What stands out most on this face of the target? A glutamate does, lying on a helix among arginines, a glutamine and an alanine, with more glutamates close by. The target is uL18, a bacterial protein of the large ribosomal subunit, and the binder is a nanobody, which meets it with three loops, CDR1, CDR2 and CDR3. No affinity has been measured in the laboratory here; the structures and the verdicts on binding are all computed predictions.

The target sequence is: MAQNVRKRRWLRRKKKTAKKLRASERTRLVVYRSSKHMYAQLVDSASGRTITSLSTRSPSIRAGLKSTKDVTAARRVGEAIAQLALERDIREVDFNRNGFVFTGRVQAVADGAREGGLRF

The starting nanobody, which is the first working design, is: QVQLQESGGGLVQAGGSLKLSCTASGLLSSFKRVGWFRQIARKKREFVASISSSSGLTNYLDSVKGRFIISRDDAKNTLYLQMNSLKPEDTAVYYCAAQKEPRAFRRADEIDYWGQGTQVTVSS

Backbone model:
């Protein structure tokens, strides 16, 4: 009985450690939605530092668009951040909807990021 | 088998303009991203411009930004590069490029399909 309890505790700790290591290896794609703009950033999970970021404030994303607060602009944000990630050899991310509901502009960022080559 | 064919190259004086075209044997809209590279003599192919099929997002090499305009016309199945305010350092062979799968378009080794190239020569 005592030997089996110690083995089960060890196995739980081992699984927890492996899960934590995998989570710390993945870059996070974090979104923020304001009333007028959509923002995305890549965050290194281990250090918590921002690798790069962009938004609908950028002229390259706004080019030819009537509005920065619609799903078309948000899809461009997603595609653009995916290209920046791929240039850094980052293909797999954890998508962080940052408490926002996964619809509308937030979903459009995710759709654009997948179209741009990120997996999540 | 996909084939890309460029046209519109030639000789032009500095400050002049040229418009390059690229057609495909299949639909250009079937590619995730299409664009242009160039090869200046004795150098590797360098990214010039790209456009996304899904969002229309464009990207440009910094040195051509504001002078070159990439566009596409899906009805004509044609990709364009409008080159304005040309400089002698823009002299190169220009290649149409396409990807079926989304990868880093700025890297030449990530490109799936290439055209044959068209020479652009800008005289001083």
């Amino acid at each position: 009985m005592a030997q089996n309890v110690r083995k089960r505790r060890w196995l739980r700790r081992k699984k927890k450690t492996a899960k934590k290591l995998r989570a710390s290896e993945r870059t996070r794609l974090v979104v923020y939605r304001s009333s007028k703009h959509m923002y995305a950033q890549l965050v290194d999970s281990a250090s918590g530092r921002t690798i790069t970021s962009l938004s609908t404030r950028s002229p390259s994303i706004r080019a030819g668009l009537k509005s920065t607060k619609d799903v078309t602009a948000a899809r461009r944000v997603g595609e653009a951040i995916a290209q920046l990630a791929l240039e850094r050899d980052i293909r797999e991310v954890d998508f962080n909807r940052n408490g926002f509901v996964f619809t509308g502009r937030v979903q459009a960022v995710a759709d654009g990021a997948r179209e741009g080559g990120l997996r999540f | 088998q996909v084939q890309l064919q460029e046209s519109g190259g030639g000789l032009v004086q500095a400050g002049g303009s040229l418009k390059l075209s690229c057609t495909a044997s299949g639909l250009l809209s079937s590619f995730k991203r299409v664009g242009w590279f160039r090869q200046i003599a004795r150098k590797k192919r360098e990214f010039v411009a790209s456009i996304s099929s899904s969002s229309g997002l464009t990207n440009y090499l910094d040195s051509v930004k504001g002078r070159f305009i990439i566009s596409r016309d899906d009805a004509k199945n044609t990709l364009y590069l409008q080159m304005n305010s040309l400089k002698p350092e823009d002299t190169a062979v220009y290649y149409c490029a396409a990807q079926k799968e989304p990868r880093a378009f700025r890297r030449a080794d990530e490109i799936d399909y290439w055209g044959q190239g068209t020479q652009v020569t800008v005289s001083s």

Where do the two chains meet? Counting residues sequentially along each chain, the central glutamate is the target's Glu79. In the starting model, the binder's Arg33 in CDR1 forms a salt bridge with it, while Ser52, Ser54 and Ser55 in CDR2 hydrogen-bond to it. Leu57, also in CDR2, packs on Glu79 and Ala80. CDR3 lies further along, where Arg106 pairs with the target's Glu87 and Pro102 rests on Glu115, Gly116 and Gly117. Each variant below changes the working design of the moment, and a substitution is kept only if predicted binding improves.

Is the variant with R103F, A104N and E110D, all in CDR3, worth pursuing for binding? No, it is predicted to bind worse, so the start remains the working design. Arg103 gives up a backbone hydrogen bond to the target's Gln83, and Phe103 packs on Arg91 instead. Asn104 still touches Leu86 and adds Glu87. Glu110 had a salt bridge with Arg91, but Asp110 makes no steady contact, perhaps because its side chain is shorter. The three changes come together, so the blame can't be divided.

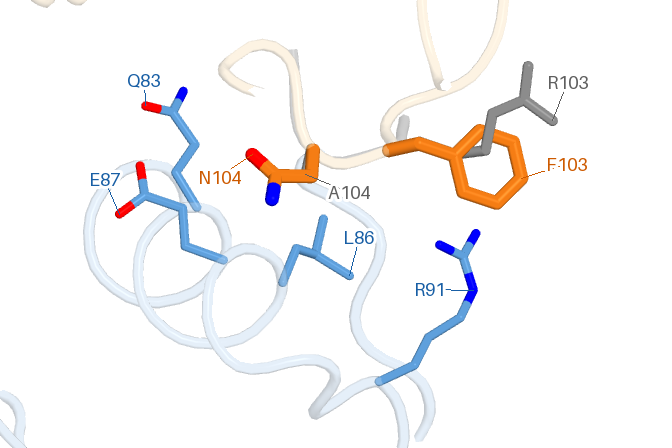
Close-up of R103F and A104N, with the old side chains in gray, the new ones in orange and the target's Gln83, Leu86, Glu87 and Arg91 in blue. These views use one predicted model apiece and draw its polar contacts as dashes; some don't hold up in repeat predictions, and the text doesn't count them.

Does L57E, in CDR2, reduce the binder's affinity for the target? Yes, predicted affinity falls sharply, and Leu57 stays. Leu57 packs on the target's Glu79 and Ala80, whereas Glu57 packs on Arg76 and Ala80. The salt bridges from the binder's Arg33 to Glu79 and from Glu110 to Arg91 also disappear. A likely reason is that a second negative charge is unwelcome so near Glu79.

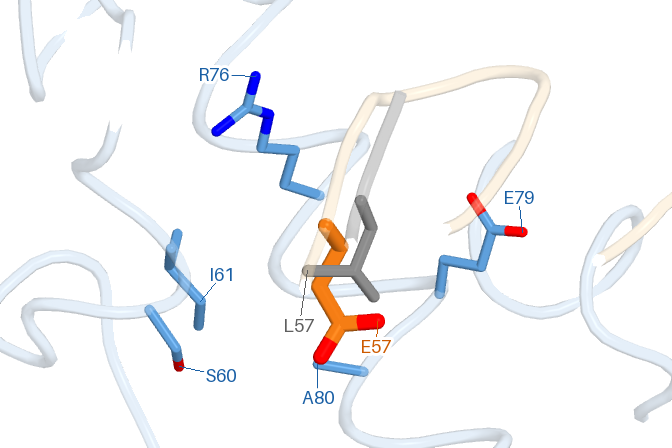
Close-up of L57E beside the target's Ser60, Ile61, Arg76, Glu79 and Ala80.

Is the F105Y variant, changed in CDR3, predicted to strengthen or weaken binding? Neither; predicted binding stays about the same, and the working design keeps Phe105. That phenylalanine only grazes the target's Gln83, while Tyr105 packs on Gln83 and Glu87 and adds a backbone hydrogen bond to Glu87. Next to it, though, Arg106 swaps its salt bridge with Glu87 for a backbone hydrogen bond, and Arg103 and Ala104 lose their contacts with Gln83 and Leu86. The gains and losses may simply cancel.

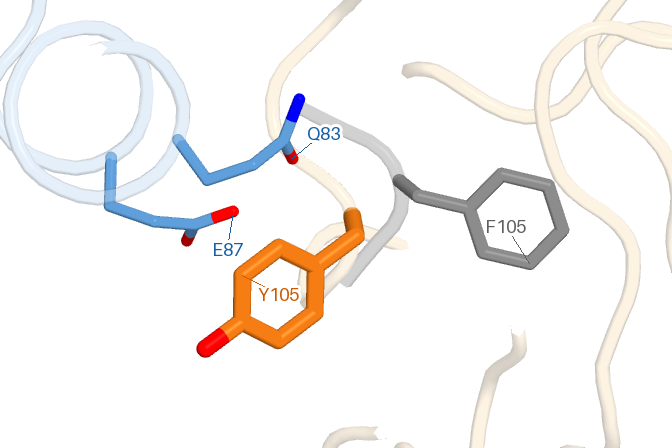
Close-up of F105Y with the target's Gln83 and Glu87.

Is the R106Y variant, one position along in CDR3, worth pursuing for binding? No, it is predicted to bind far worse, and Arg106 is retained. The arginine packs on the target's Glu87 and forms a salt bridge with it. Tyr106 still packs there, and its side chain hydrogen-bonds to the backbone of Glu87, but it carries no positive charge. The lost charge pairing probably accounts for much of the drop.

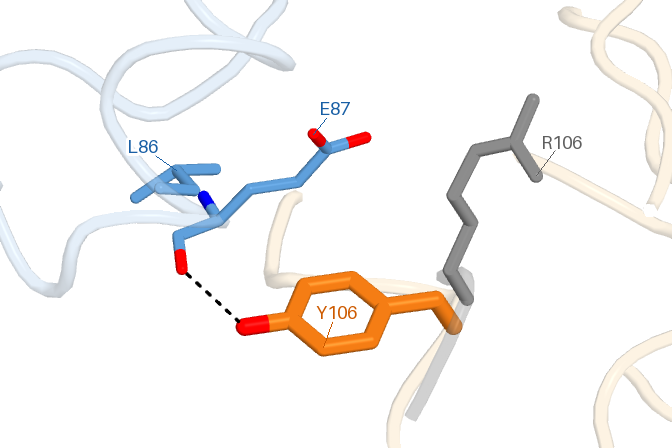
Close-up of R106Y with the target's Leu86 and Glu87.

Do S55V in CDR2 and F105S in CDR3 together reduce affinity? Yes, predicted affinity decreases, and neither substitution is adopted. Val55 packs on the target's Arg75, Arg76 and Glu79 and keeps the backbone hydrogen bond to Arg76, but it has no hydroxyl to replace serine's hydrogen bond to Glu79. Ser105 gains hydrogen bonds to Gln83 and, through its backbone, to Glu87. The missing hydroxyl at 55 may matter, though the pair doesn't separate the two effects.

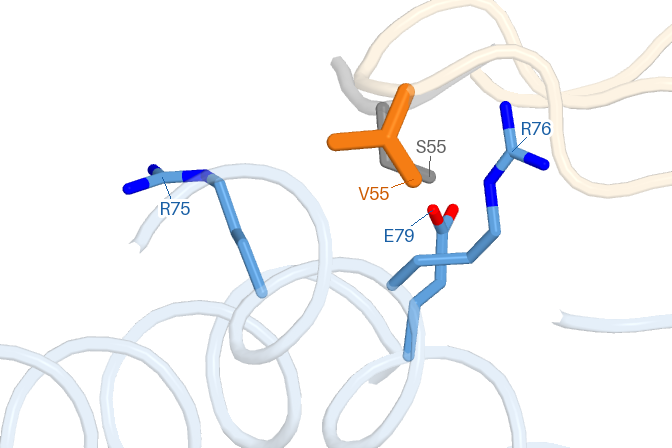
Close-up of S55V with the target's Arg75, Arg76 and Glu79.

Is the variant with S52D in CDR2 and R103T in CDR3 predicted to strengthen or weaken binding? It is predicted to weaken it greatly, and the working design stands. Before the change, Ser52 hydrogen-bonds to the target's Glu79 and the backbone of Arg103 to Gln83. The variant's placement on the target is too uncertain for its contacts to be read. Aspartate would bring negative charge towards Glu79, which is a plausible problem, but R103T could contribute too.

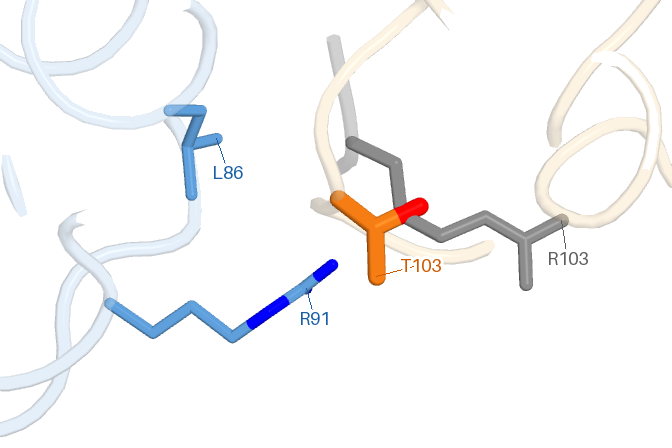
Close-up of R103T with the target's Leu86 and Arg91.

Is the I111Y variant, near the end of CDR3, worth pursuing for binding? Yes, it is predicted to bind better, and Tyr111 joins the working design. Neither Ile111 nor Tyr111 steadily touches the target. Elsewhere, Arg33 trades its salt bridge with Glu79 for a hydrogen bond to Gln83, Ser55 adds a backbone hydrogen bond to Glu79, and Leu57 now packs on Arg76. Lys32 loses its salt bridge with Glu115, and Arg103 its bond to Gln83. These mixed shifts don't clearly explain the gain.

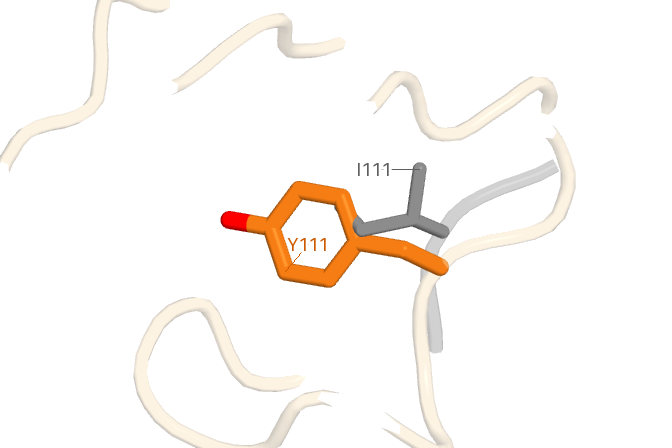
Close-up of I111Y, where no target residue is close enough to be drawn.

Do S55M and L57T, both in CDR2, reduce affinity? Yes, affinity is predicted to decrease, and Ser55 and Leu57 remain. Met55 packs on the target's Arg75, Arg76 and Glu79, but both of serine's hydrogen bonds to Glu79, side chain and backbone, are gone. Leu57 packs on Arg76, Ala80 and Gln83; Thr57 hydrogen-bonds to Glu79 and packs only on Gln83. One substitution removes a polar group and the other trims a greasy one, so either could be at fault.

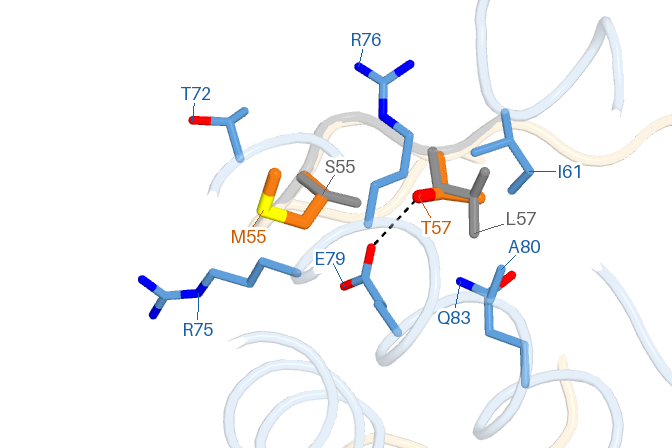
Close-up of S55M and L57T with the target's Ile61, Thr72, Arg75, Arg76, Glu79, Ala80 and Gln83.

Is the variant with R33N in CDR1 and S52T in CDR2 predicted to strengthen or weaken binding? It is predicted to strengthen it, and both substitutions are carried forward. Arg33 hydrogen-bonds to and packs on the target's Gln83, while Asn33 makes no steady contact. Thr52 keeps serine's hydrogen bond to Glu79 and also packs on it. Threonine's extra methyl may help, but the two changes aren't tested apart.

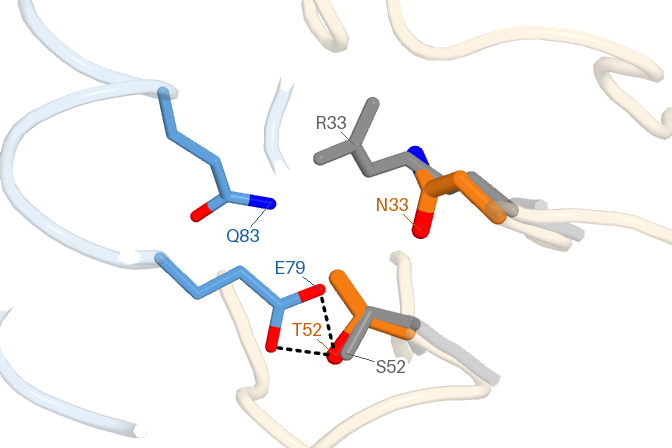
Close-up of R33N and S52T with the target's Glu79 and Gln83.

Is the variant with P102K, F105Y and R107G, all in CDR3, worth pursuing for binding? No, it is predicted to bind far worse, and none of the three is kept. Lys102 retains proline's backbone hydrogen bond to the target's Arg91 and its packing on Gly116 and Gly117, and adds contacts with Glu115. Tyr105 matches the contacts of Phe105 on Gln83 and Glu87. Gly107, however, has no side chain to replace arginine's salt bridge with Asp89. That is the visible loss, though the combination doesn't prove it is the cause.

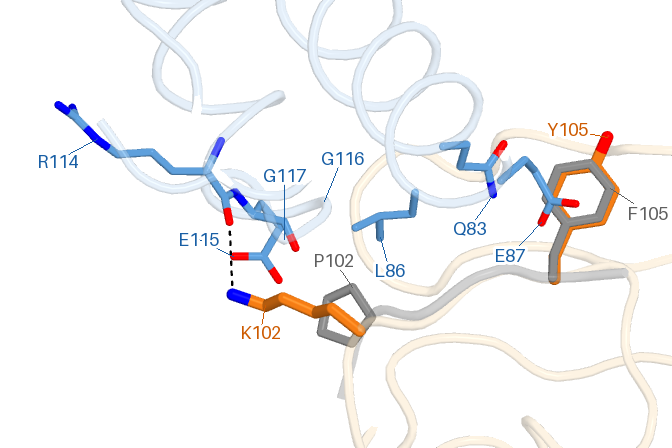
Close-up of P102K and F105Y with the target's Gln83, Leu86, Glu87, Arg114, Glu115, Gly116 and Gly117.

Do T52E and S54G in CDR2, with F105L in CDR3, reduce affinity? Yes, predicted affinity drops sharply, and the working design is unchanged. In it, Thr52 hydrogen-bonds to and packs on the target's Glu79, Ser54 hydrogen-bonds to Glu115, and Phe105 packs on Gln83 and Glu87. The variant's own pose is too uncertain to compare. Glutamate at 52 would face Glu79 with like charge, a reasonable suspicion that the other two changes leave unproven.

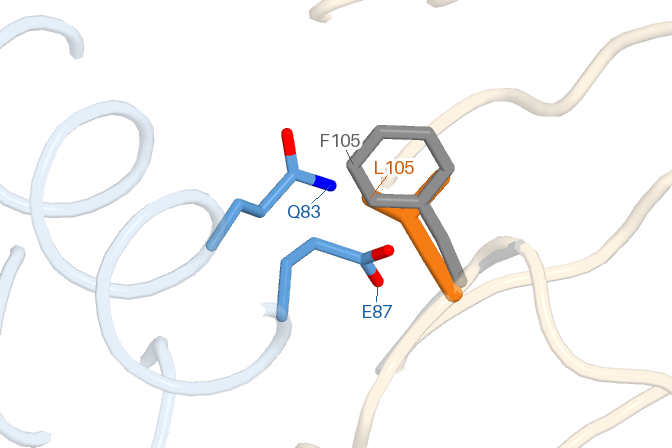
Close-up of F105L, with the variant laid onto the earlier design's pose, near the target's Gln83 and Glu87.

Is the variant with S55A in CDR2 and R107I in CDR3 predicted to strengthen or weaken binding? It is predicted to weaken it greatly, so Ser55 and Arg107 stay. Ala55 keeps a backbone hydrogen bond to the target's Glu79 and packs on it, but loses the side-chain hydrogen bond there and all contact with Arg76. Ile107 can't form arginine's salt bridge with Asp89. Both swaps remove polar partners, and their shares can't be told apart.

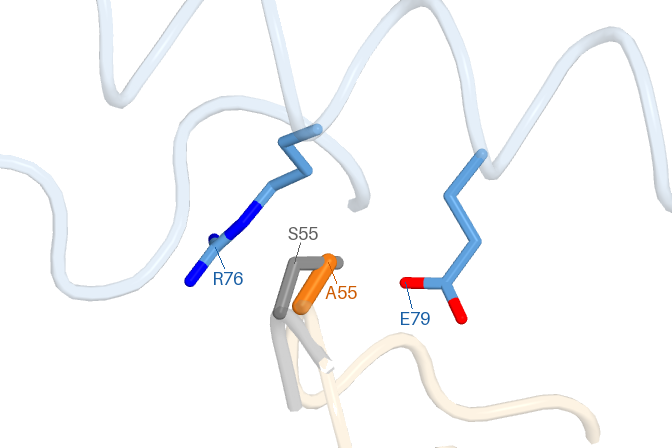
Close-up of S55A with the target's Arg76 and Glu79.

Is the variant with F105N and R106N, neighbours in CDR3, worth pursuing for binding? No, it is predicted to bind far worse, and both are dropped. Phe105 packs on the target's Gln83 and Glu87, while Asn105 scarcely meets either. Asn106 still packs on Glu87 but loses arginine's salt bridge and backbone hydrogen bond. Arg107 gains a hydrogen bond to the backbone of Glu87, which evidently doesn't compensate. Less packing surface and a missing positive charge are both plausible reasons.

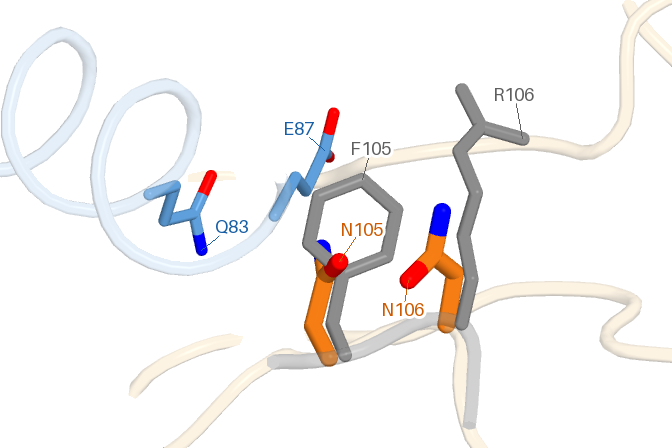
Close-up of F105N and R106N with the target's Gln83 and Glu87.

Does F105Q, on its own in CDR3, reduce affinity? Yes, affinity is predicted to decrease, and Phe105 is kept. Gln105 packs on the target's Gln83, keeps the backbone hydrogen bond to Glu87 and adds one from its side chain. It no longer packs on Glu87, however, and Arg106 loses its salt bridge there. An extra hydrogen bond seems a poor exchange for an aromatic ring and a neighbouring charge pair.

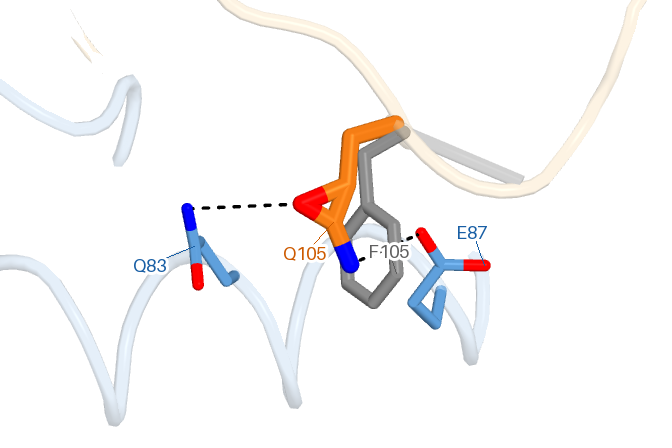
Close-up of F105Q with the target's Gln83 and Glu87.

Is the variant with S55E in CDR2 and R107Q in CDR3 predicted to strengthen or weaken binding? It is predicted to weaken it, and the working design holds. Glu55 forms a salt bridge with the target's Arg75 and packs around it, but loses serine's side-chain hydrogen bond to Glu79 and backbone hydrogen bond to Arg76. Gln107 only brushes Glu87, and the salt bridge with Asp89 is gone. Glutamate's charge suits Arg75 but not Glu79, which may limit its value, though R107Q clouds the reading.

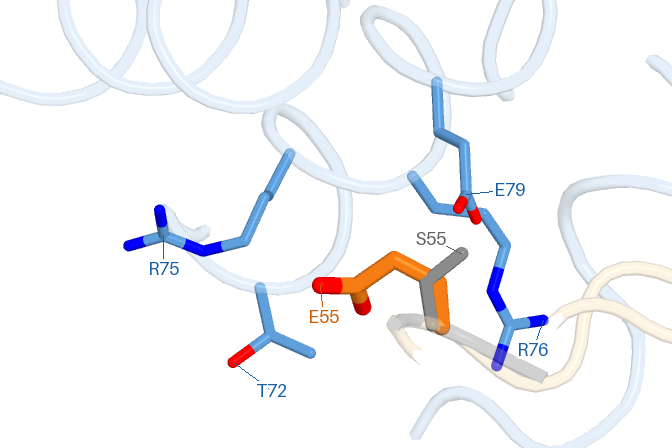
Close-up of S55E, with the old binder laid onto the new pose, near the target's Thr72, Arg75, Arg76 and Glu79.

Is the variant with G56L and N59R, both in CDR2, worth pursuing for binding? No, it is predicted to bind worse, and Gly56 and Asn59 remain. Gly56 hardly meets the target, while Leu56 packs on Arg75 and Glu79 and makes a backbone hydrogen bond to Arg76. Arg59 keeps asparagine's hydrogen bond to Gln83 and adds one to the backbone of Ala80. Yet Ser55 loses its contacts with Arg76, and Thr52 its packing on Glu79. The bulkier side chains may disturb their neighbours.

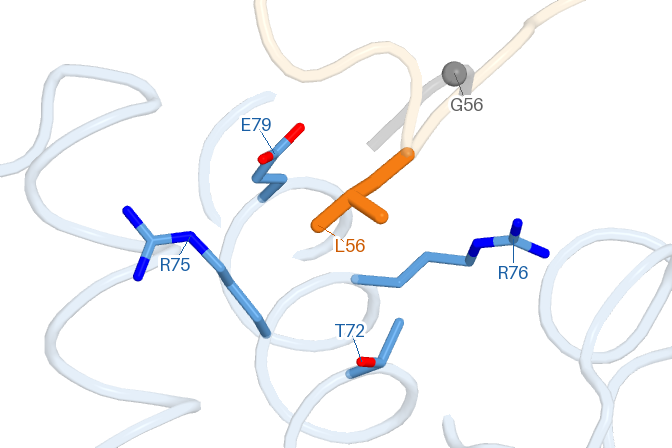
Close-up of G56L with the target's Thr72, Arg75, Arg76 and Glu79.

Does T52D, alone in CDR2, reduce affinity? Yes, predicted affinity falls sharply, and Thr52 stays. The threonine hydrogen-bonds to the target's Glu79 and packs on it; the aspartate variant has no reliably placed pose, so its contacts are unknown. With no other change involved, the fault lies with this substitution, and repulsion between two acids is the likeliest reason.

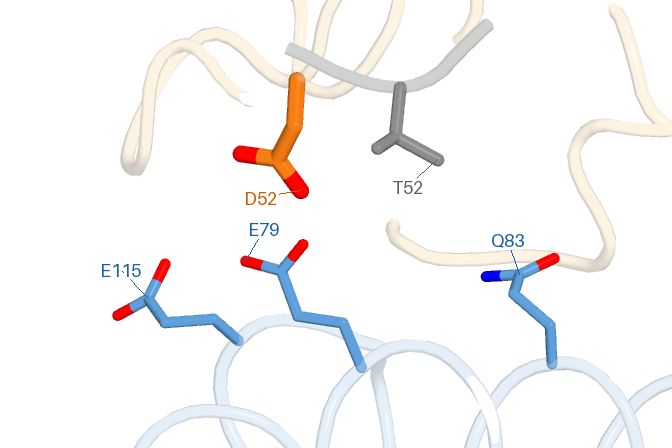
Close-up of T52D with the target's Glu79, Gln83 and Glu115.

Is the variant with S54Y and S55T in CDR2, plus A104V in CDR3, predicted to strengthen or weaken binding? It is predicted to strengthen it, and all three enter the working design. Ser54 has a single hydrogen bond to the target's Glu115, while Tyr54 packs on Arg75, Glu79, Gly112 and Glu115. Thr55 keeps serine's hydrogen bonds and extends its packing to Arg75. Val104 adds Leu86 to alanine's contact with Glu87. Phe105 and Arg106 lose their backbone hydrogen bonds to Glu87, so the added packing presumably outweighs them, with no single change earning the credit.

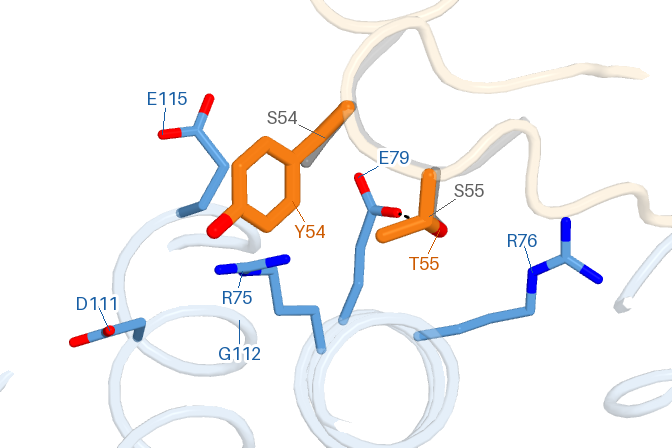
Close-up of S54Y and S55T with the target's Arg75, Arg76, Glu79, Asp111, Gly112 and Glu115.

Which design is best overall? It is this last one, which carries R33N, S52T, S54Y, S55T, A104V and I111Y and is predicted to bind far better than the start: QVQLQESGGGLVQAGGSLKLSCTASGLLSSFKNVGWFRQIARKKREFVASITSYTGLTNYLDSVKGRFIISRDDAKNTLYLQMNSLKPEDTAVYYCAAQKEPRVFRRADEYDYWGQGTQVTVSS

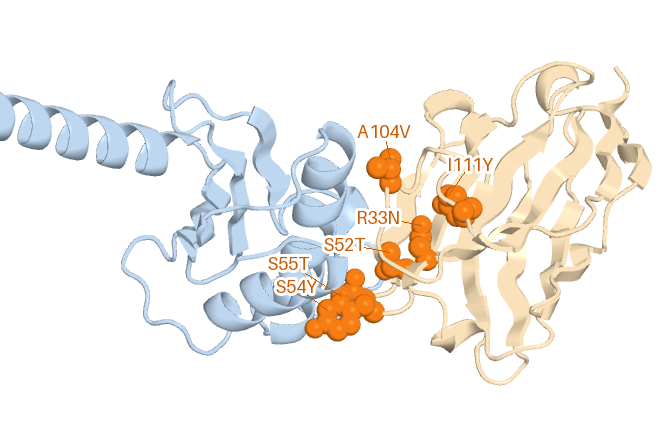
The whole final complex, with the target in pale blue, the binder in pale orange and the side chains that differ from the start as orange spheres.

What, then, does this target want from a binder? Around Glu79, the predictions favor small hydroxyl side chains at 52 and 55, which can hydrogen-bond to the glutamate while packing beside it. Acids at 52 should be avoided: T52D fails alone, and S52D and T52E fail in company. At 55, valine, methionine, alanine and glutamate all appear in weaker variants, but always with a partner change. Position 57 calls for a greasy side chain, and a negative charge there is clearly disfavored. Tyrosine at 54 looks useful for its broad packing, though it is tested only alongside S55T and A104V.

Near Glu87, position 106 needs arginine's positive charge, since even tyrosine, with its hydrogen bond, is predicted to be much worse. Position 105 suits an aromatic ring: tyrosine equals phenylalanine, while glutamine loses ground. Valine at 104 is promising but not isolated. Arg107 is best left alone, as every variant that replaces it is weaker, though never by that change alone. Arg33 appears dispensable, at least when S52T accompanies its loss. Tyr111 helps without touching the target, a reminder that contacts don't explain every predicted gain.